# Nanobody variants against the toxin RelE

The target is the addiction module toxin RelE from Pseudomonadota.

Target sequence: MSNFELAIHPGAEKEWSKLDGSIKRRFKEKLATERLINPRIAKDALRELPDCYKIKITTPQYRLIYHVNDQERILTILAVTTRDDVYDELRARLK

Starting nanobody, numbered sequentially: DVQLVESGGGLVQPGGSLRLSCAASGFTFSDYVMGWFRQAPGKEREFIGAINPNGRDVYYEVSEKGRFTISRDNSKNTLYLQMNSLRPEDTAVYYCAAKYIGDGLKVVKYWGQGTLVTVSS

The predicted pose of the binder on its target:
């Protein structure tokens, strides 16, 4: 099945732990069915952060941001947020 | 104990059709993403497609050109692969797989033992 492993940044883990179970399920299904197999979805690429992509749900509104490392075959969850202005925080988490 | 048992493989002529089944036990089938892979002699295992837990969303590897259809019946704990317009290049051992992302974001995967499909005159 998938070629990618899943990891999570400590800051994102704290955000993830606060999510309702139904929201977690929706993200997990998208990750397992699609993104862990084909993580580079062009329409969801973040313009100003290379190798970063989003999964967006709209009711309620949440964004899951992840980074793709093709060499290590790892998809790392960087953030789970309702905000769309998190680029500085994301840059810090990548370092 | 988790078991995934594929069946329905066999010898079929080019242009023919075959339906593979994968019977699952030992886990909550309706919570798992299910998928099909194949491995031809001397080649790497190749992804065919995957279906989400409720059966409504299916992701196919692009190279299959619509000849294969994945479905599931959660009431029977069974995954299916309908293969049409079969070609000699489809000769392979076909494997079903199950994936679940658990608490702590741990990825759990299980594999079946495989069923052989031979497409030959």
């Amino acid at each position: 099945m998938s070629n990618f492993e899943l990891a999570i940044h400590p800051g994102a883990e704290k955000e993830w732990s606060k999510l309702d179970g139904s929201i977690k399920r929706r993200f997990k299904e998208k990750l397992a069915t699609e993104r862990l197999i084909n993580p580079r979805i062009a329409k969801d690429a973040l313009r100003e952060l290379p190798d970063c992509y989003k999964i967006k749900i709209t009711t309620p509104q949440y964004r899951l941001i992840y980074h793709v490392n093709d060499q290590e075959r790892i998809l790392t969850i960087l953030a789970v947020t309702t905000r769309d202005d998190v680029y500085d925080e994301l840059r810090a988490r990548l370092k | 104990d988790v078991q995934l048992v594929e069946s329905g493989g066999g010898l079929v002529q080019p242009g023919g059709s075959l339906r593979l089944s994968c019977a699952a036990s030992g886990f909550t089938f309706s919570d798992y993403v299910m998928g099909w892979f194949r491995q031809a002699p001397g080649k790497e295992r190749e992804f065919i497609g995957a279906i989400n837990p409720n059966g409504r969303d299916v992701y196919y590897e692009v190279s299959e050109k619509g000849r294969f259809t994945i479905s599931r019946d959660n009431s029977k704990n069974t995954l299916y692969l309908q293969m049409n317009s079969l070609r000699p290049e489809d000769t392979a051992v076909y494997y079903c797989a199950a994936k679940y992302i658990g608490d702590g974001l741990k990825v759990v995967k299980y594999w079946g033992q495989g069923t052989l499909v031979t497409v030959s005159s």

Every structure and binding outcome here is computed, and none has been measured.

## Round 1: K99I/I101V

In the binder's CDR3, K99 rests against target A32 and hydrogen-bonds to its backbone. Binder I101 sits among target L6, K28, L31 and A32, with a backbone hydrogen bond to K28. Would you expect K99I/I101V to be favourable for binding?

Result: No, it is predicted to be strongly unfavourable, so the starting design remains the baseline. No reliable bound arrangement emerges. Losing lysine's hydrogen bond or shortening a well-packed isoleucine could each be responsible.

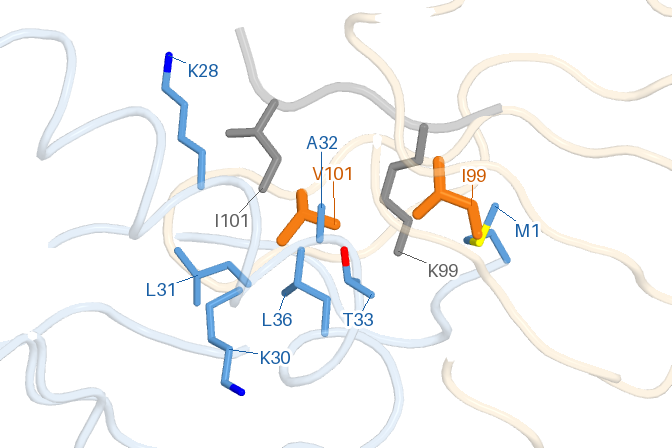
K99I/I101V is overlaid on the baseline pose, with old side chains gray, new ones orange and target residues, including K28, L31 and A32, blue. Here and below, any dashes link polar atoms that lie close in one sampled model; the discussion ignores those that don't recur across predictions.

## Round 2: V58T/L105G

Binder V58, in CDR2, has no steady target contact, while L105, in CDR3, nestles against target L6, I8 and W16. What is the likely effect of V58T/L105G?

Result: A large predicted loss in binding, and the baseline stays. The nanobody cannot be placed with confidence. Glycine leaves nothing to cover that hydrophobic patch, a plausible cause, although V58T may contribute.

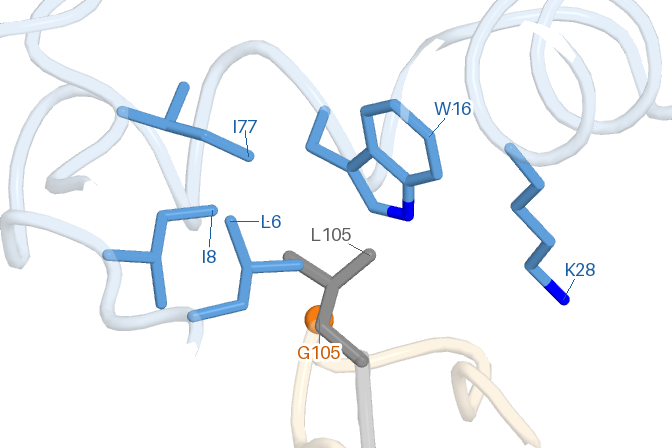
L105G is shown with target L6, I8, W16 and I77.

## Round 3: Y59L

In the binder's CDR2, Y59 lies against target N38 and hydrogen-bonds to it. Does Y59L reduce predicted binding?

Result: No, modelled binding holds, and the baseline keeps tyrosine. Leucine gives up the N38 contacts and leans on target E34, which may compensate.

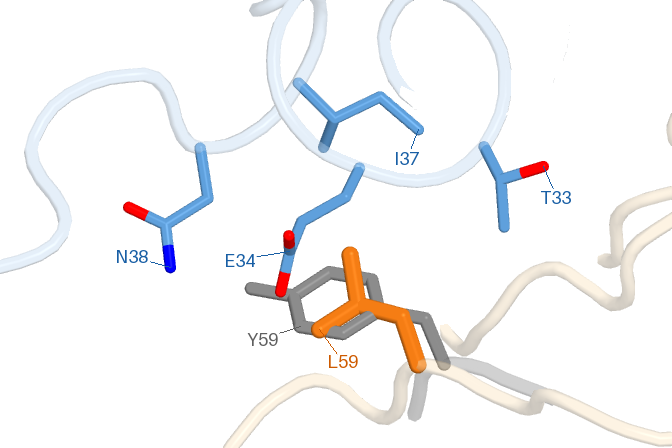
Y59L is shown with target T33, E34, I37 and N38.

## Round 4: K99V

Binder K99 reaches from CDR3 to target A32, providing both packing and a hydrogen bond. After K99V, how well is the nanobody expected to bind?

Result: Far less well than before, by prediction, so lysine stays. The complex has no dependable pose. An edit here is enough on its own to do the damage, perhaps because short, branched valine has neither lysine's reach nor its amino group.

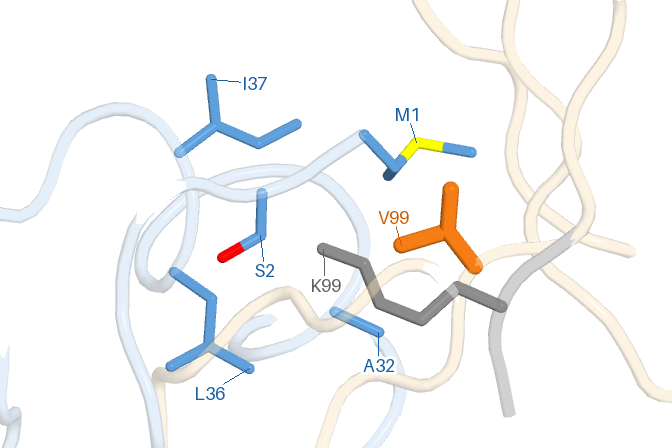
K99V is overlaid on the baseline pose near target A32, L36 and I37.

## Round 5: V33I/V107L

Binder V33, in CDR1, touches target A32 and T33, and binder V107, in CDR3, touches target L6. Does V33I/V107L strengthen modelled binding?

Result: No, predicted binding gets much weaker, and neither edit is kept. The new contacts are too uncertain to describe. Each edit adds just one carbon, so at least one site may have little room to spare.

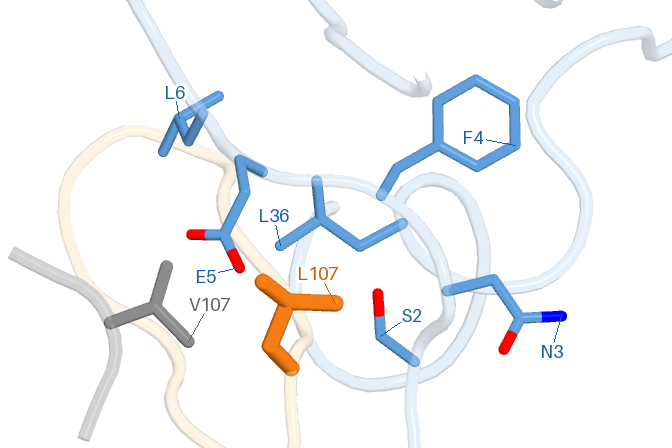
V107L is overlaid on the baseline pose near target F4, L6 and L36.

## Round 6: K109E

K109, in the binder's CDR3, makes no lasting contact with the target. Could you say whether K109E, a charge reversal, is favourable for predicted binding?

Result: Yes, it is computed to be favourable, and this variant becomes the baseline. E109 hydrogen-bonds to target N3, in a loop at the start of the chain. A carboxylate readily accepts a hydrogen bond from asparagine, which probably explains the gain. In this baseline, binder K99 also bonds to N3.

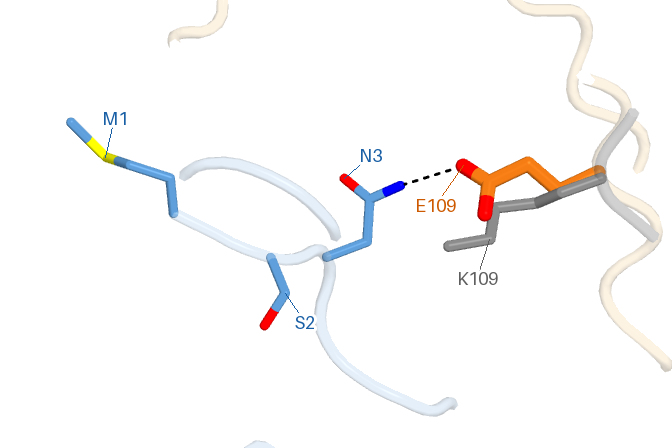
K109E is shown with target M1, S2 and N3.

## Round 7: V33I

Binder V33 meets a target helix at A32 and T33. What effect would you expect from V33I alone?

Result: A predicted loss in binding, so valine stays. Isoleucine touches the same two residues, but binder I101 loses its contact with target L31, while binder D103 gains a salt bridge to target K28. The extra bulk may nudge CDR3 out of its close fit against the helix.

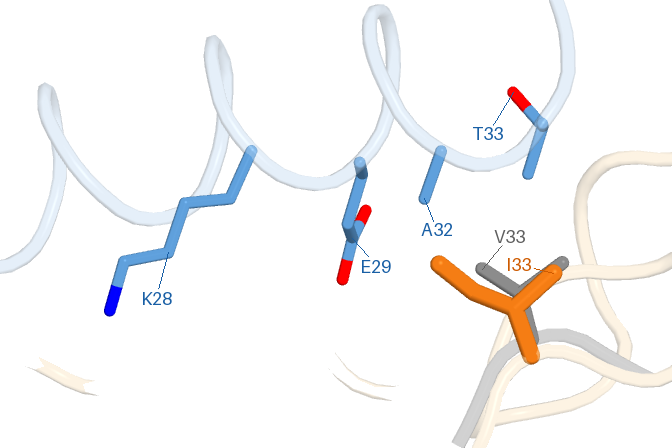
V33I is shown with target K28, E29, A32 and T33.

## Round 8: L105G/E109D

In the binder's CDR3, L105 covers target L6, I8 and W16, and E109 hydrogen-bonds to target N3. Does L105G/E109D reduce computed binding?

Result: Yes, it sharply reduces predicted binding, and the baseline stands. No trustworthy pose is found. Both variants containing L105G fare badly, which casts suspicion on the missing leucine, but neither isolates it, and the shorter aspartate might also fall short of N3.

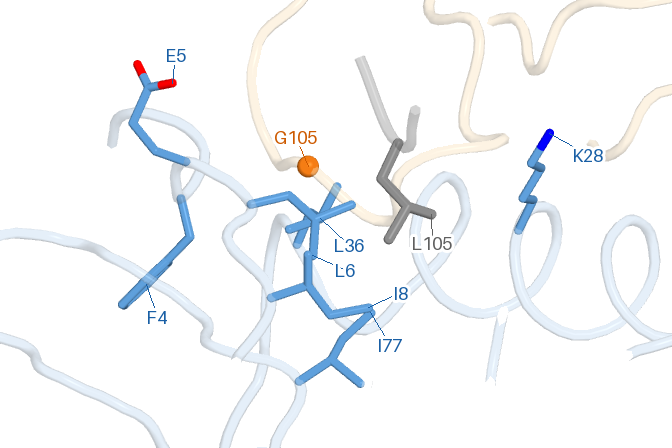
L105G is overlaid on the baseline pose near target L6, I8 and I77.

## Round 9: P53R/I101R

Binder P53, in CDR2, rests on target E29, while binder I101 fits among target L6, K28, L31 and A32. After P53R/I101R, how well should we expect the nanobody to bind?

Result: Much less well, the prediction says, and both edits are dropped. Its position on the target becomes uncertain. A long, positive arginine seems ill suited to the largely nonpolar site beside target K28, though replacing the rigid proline could also disturb CDR2.

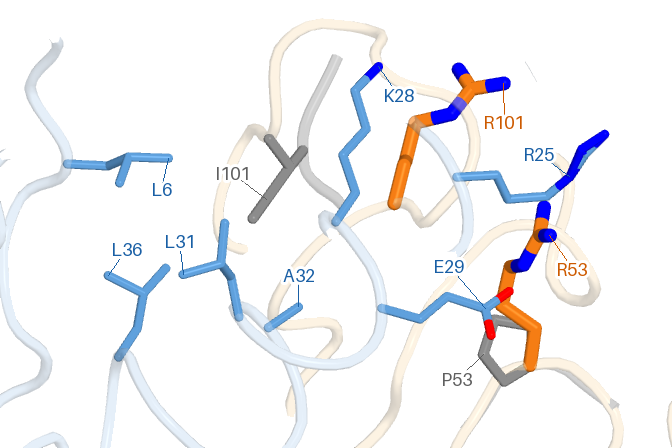
P53R/I101R is overlaid on the baseline pose near target L6, K28, E29 and L31.

## Round 10: V107A

In the baseline's CDR3, V107 only grazes target L6 and L36. Does V107A strengthen predicted binding?

Result: No, modelled binding gets weaker, and valine is retained. Alanine makes no consistent target contact. Even light hydrophobic contact may be useful here, or valine may help hold the loop's shape.

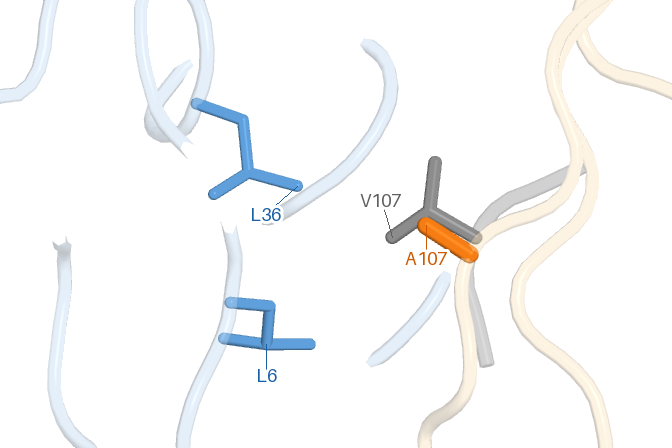
V107A is shown with target L6 and L36.

## Round 11: Y59F

Binder Y59 now lies against target E34 and hydrogen-bonds to target N38. Would you predict that Y59F, which removes the hydroxyl, is favourable?

Result: It is neutral in the prediction, neither favourable nor harmful, and is not adopted. Phenylalanine touches both E34 and N38, and binder R45 gains a backbone-to-backbone hydrogen bond with target M1. Together with Y59L, this suggests that the hydroxyl is dispensable when a sizeable side chain remains.

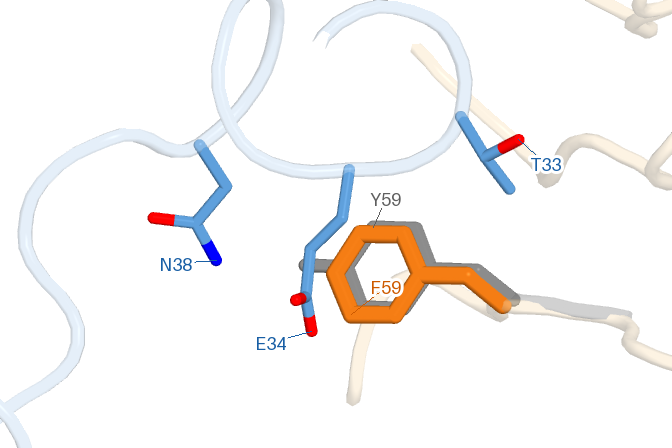
Y59F is shown with target T33, E34 and N38.

## Round 12: K99G/D103S

In the binder's CDR3, K99 hydrogen-bonds to target N3 and touches target A32, while D103 just brushes target K28. What is the likely effect of K99G/D103S?

Result: A large loss in computed binding, leaving the baseline unchanged. No convincing complex is modelled. Given K99V, removing lysine could well be sufficient, but the share due to D103S is unknown.

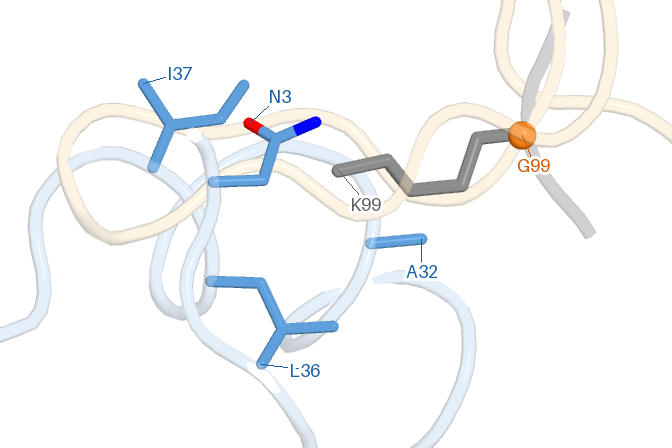
K99G is overlaid on the baseline pose near target N3, A32 and L36.

## Round 13: Y59T/I101L

Binder Y59 contacts target E34 and N38, and binder I101 is surrounded by target L6, K28, L31 and A32. Does Y59T/I101L reduce modelled binding?

Result: Yes, predicted binding falls steeply, and the pair is set aside. The pose is too doubtful to yield contacts. Position 101 may need isoleucine's particular branching, or threonine may be too small to do what leucine and phenylalanine do at 59.

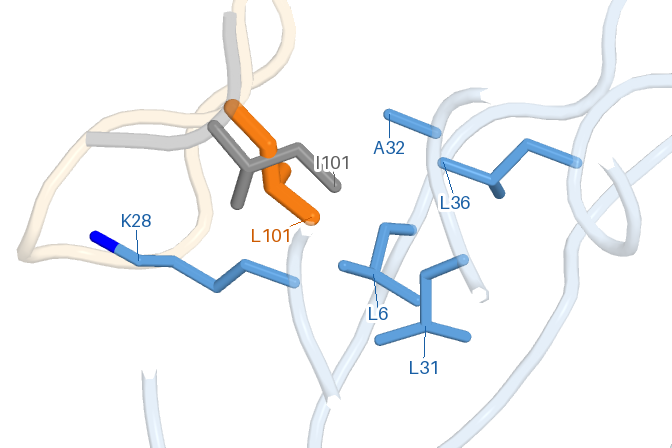
I101L is shown with target L6, K28, L31 and A32.

## Round 14: G102S

G102, in the binder's CDR3, hydrogen-bonds through its backbone to target K28. After G102S, how well is the nanobody predicted to bind?

Result: Better than before, as modelled, and G102S joins K109E in the baseline. Serine itself hardly meets K28, but neighbouring binder D103 gains a salt bridge to it, packing against target K24 and a backbone hydrogen bond to target W16. Serine is less flexible than glycine and may favour a loop shape that presents D103 well.

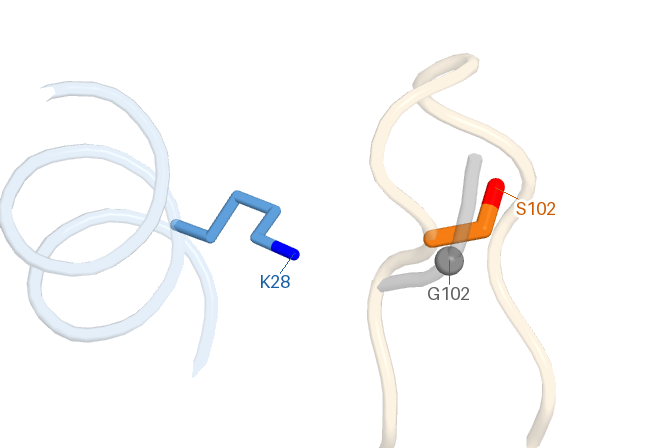
G102S is shown with target K28.

## Round 15: N54S

N54, in the binder's CDR2, has no stable contact with the target. Does N54S strengthen computed binding?

Result: No, predicted binding stays about the same, and the baseline keeps asparagine. Serine finds no partner either, so exchanging these small polar residues probably leaves the interface undisturbed.

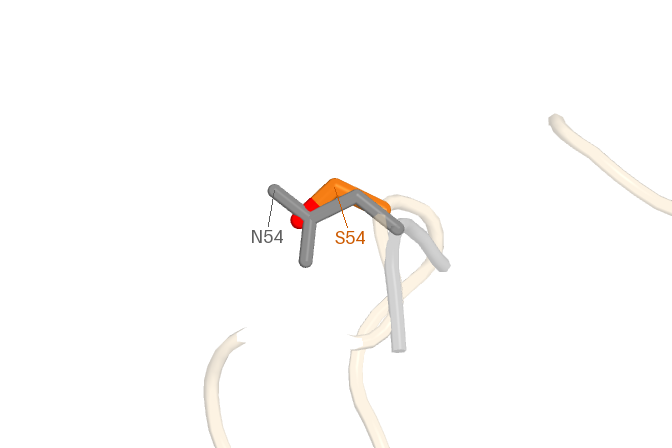
N54S is shown, with no target residue close enough to draw.

## Round 16: R56S/V108T

Neither binder R56, in CDR2, nor binder V108, in CDR3, steadily engages the target. Could you say whether R56S/V108T is favourable for predicted binding?

Result: Yes, it is predicted to be favourable, and both edits enter the baseline. Neither new residue makes a steady target contact, so the contacts do not explain the gain, and neither edit can be credited alone.

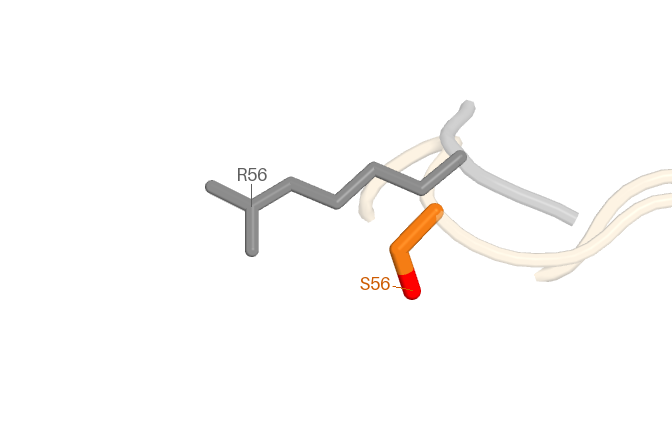
R56S is shown, with no target residue near enough to include.

## The best design and what RelE wants from a binder

The best design carries R56S/G102S/V108T/K109E. It is predicted to bind far better than the start, with a confidently modelled interface.

Its sequence: DVQLVESGGGLVQPGGSLRLSCAASGFTFSDYVMGWFRQAPGKEREFIGAINPNGSDVYYEVSEKGRFTISRDNSKNTLYLQMNSLRPEDTAVYYCAAKYISDGLKVTEYWGQGTLVTVSS

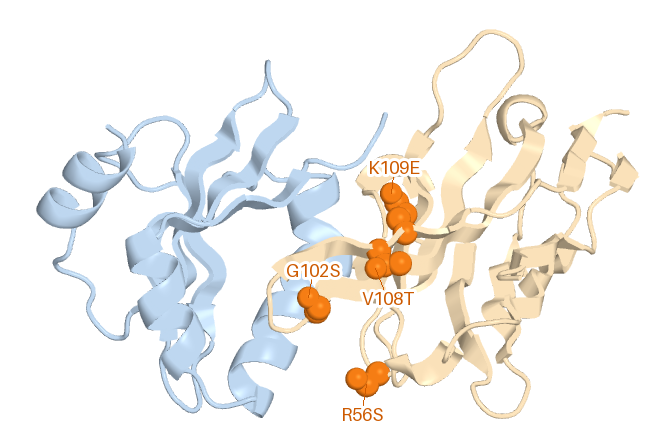
The whole final complex shows the target in pale blue and the binder in pale orange, with side chains that differ from the start as orange spheres.

The predictions favour a hydrophobic centre supplied by the binder's CDR3: I101 between target L6 and the helix bearing K28, L31 and A32, L105 over target L6, I8, W16 and I77, and V107 against target L6. Polar contacts surround it. A long lysine at binder 99 and a glutamate at 109 both hydrogen-bond to target N3, while serine at binder 102 appears to help D103 pair with target K28.

Elsewhere, the predictions prefer valine to isoleucine at binder 33, against target A32 and T33. Binder A50 also meets target T33, binder N52 and P53 engage target E29, and framework F47 and E61 reach target I37 and N38, respectively. There is some latitude at binder 59, which accepts tyrosine, phenylalanine or leucine, and at 54, which accepts asparagine or serine.

The predictions argue most directly against shortening binder K99 or V107 and against enlarging V33. They also favour leaving I101 and L105 alone, though that evidence comes only from paired edits.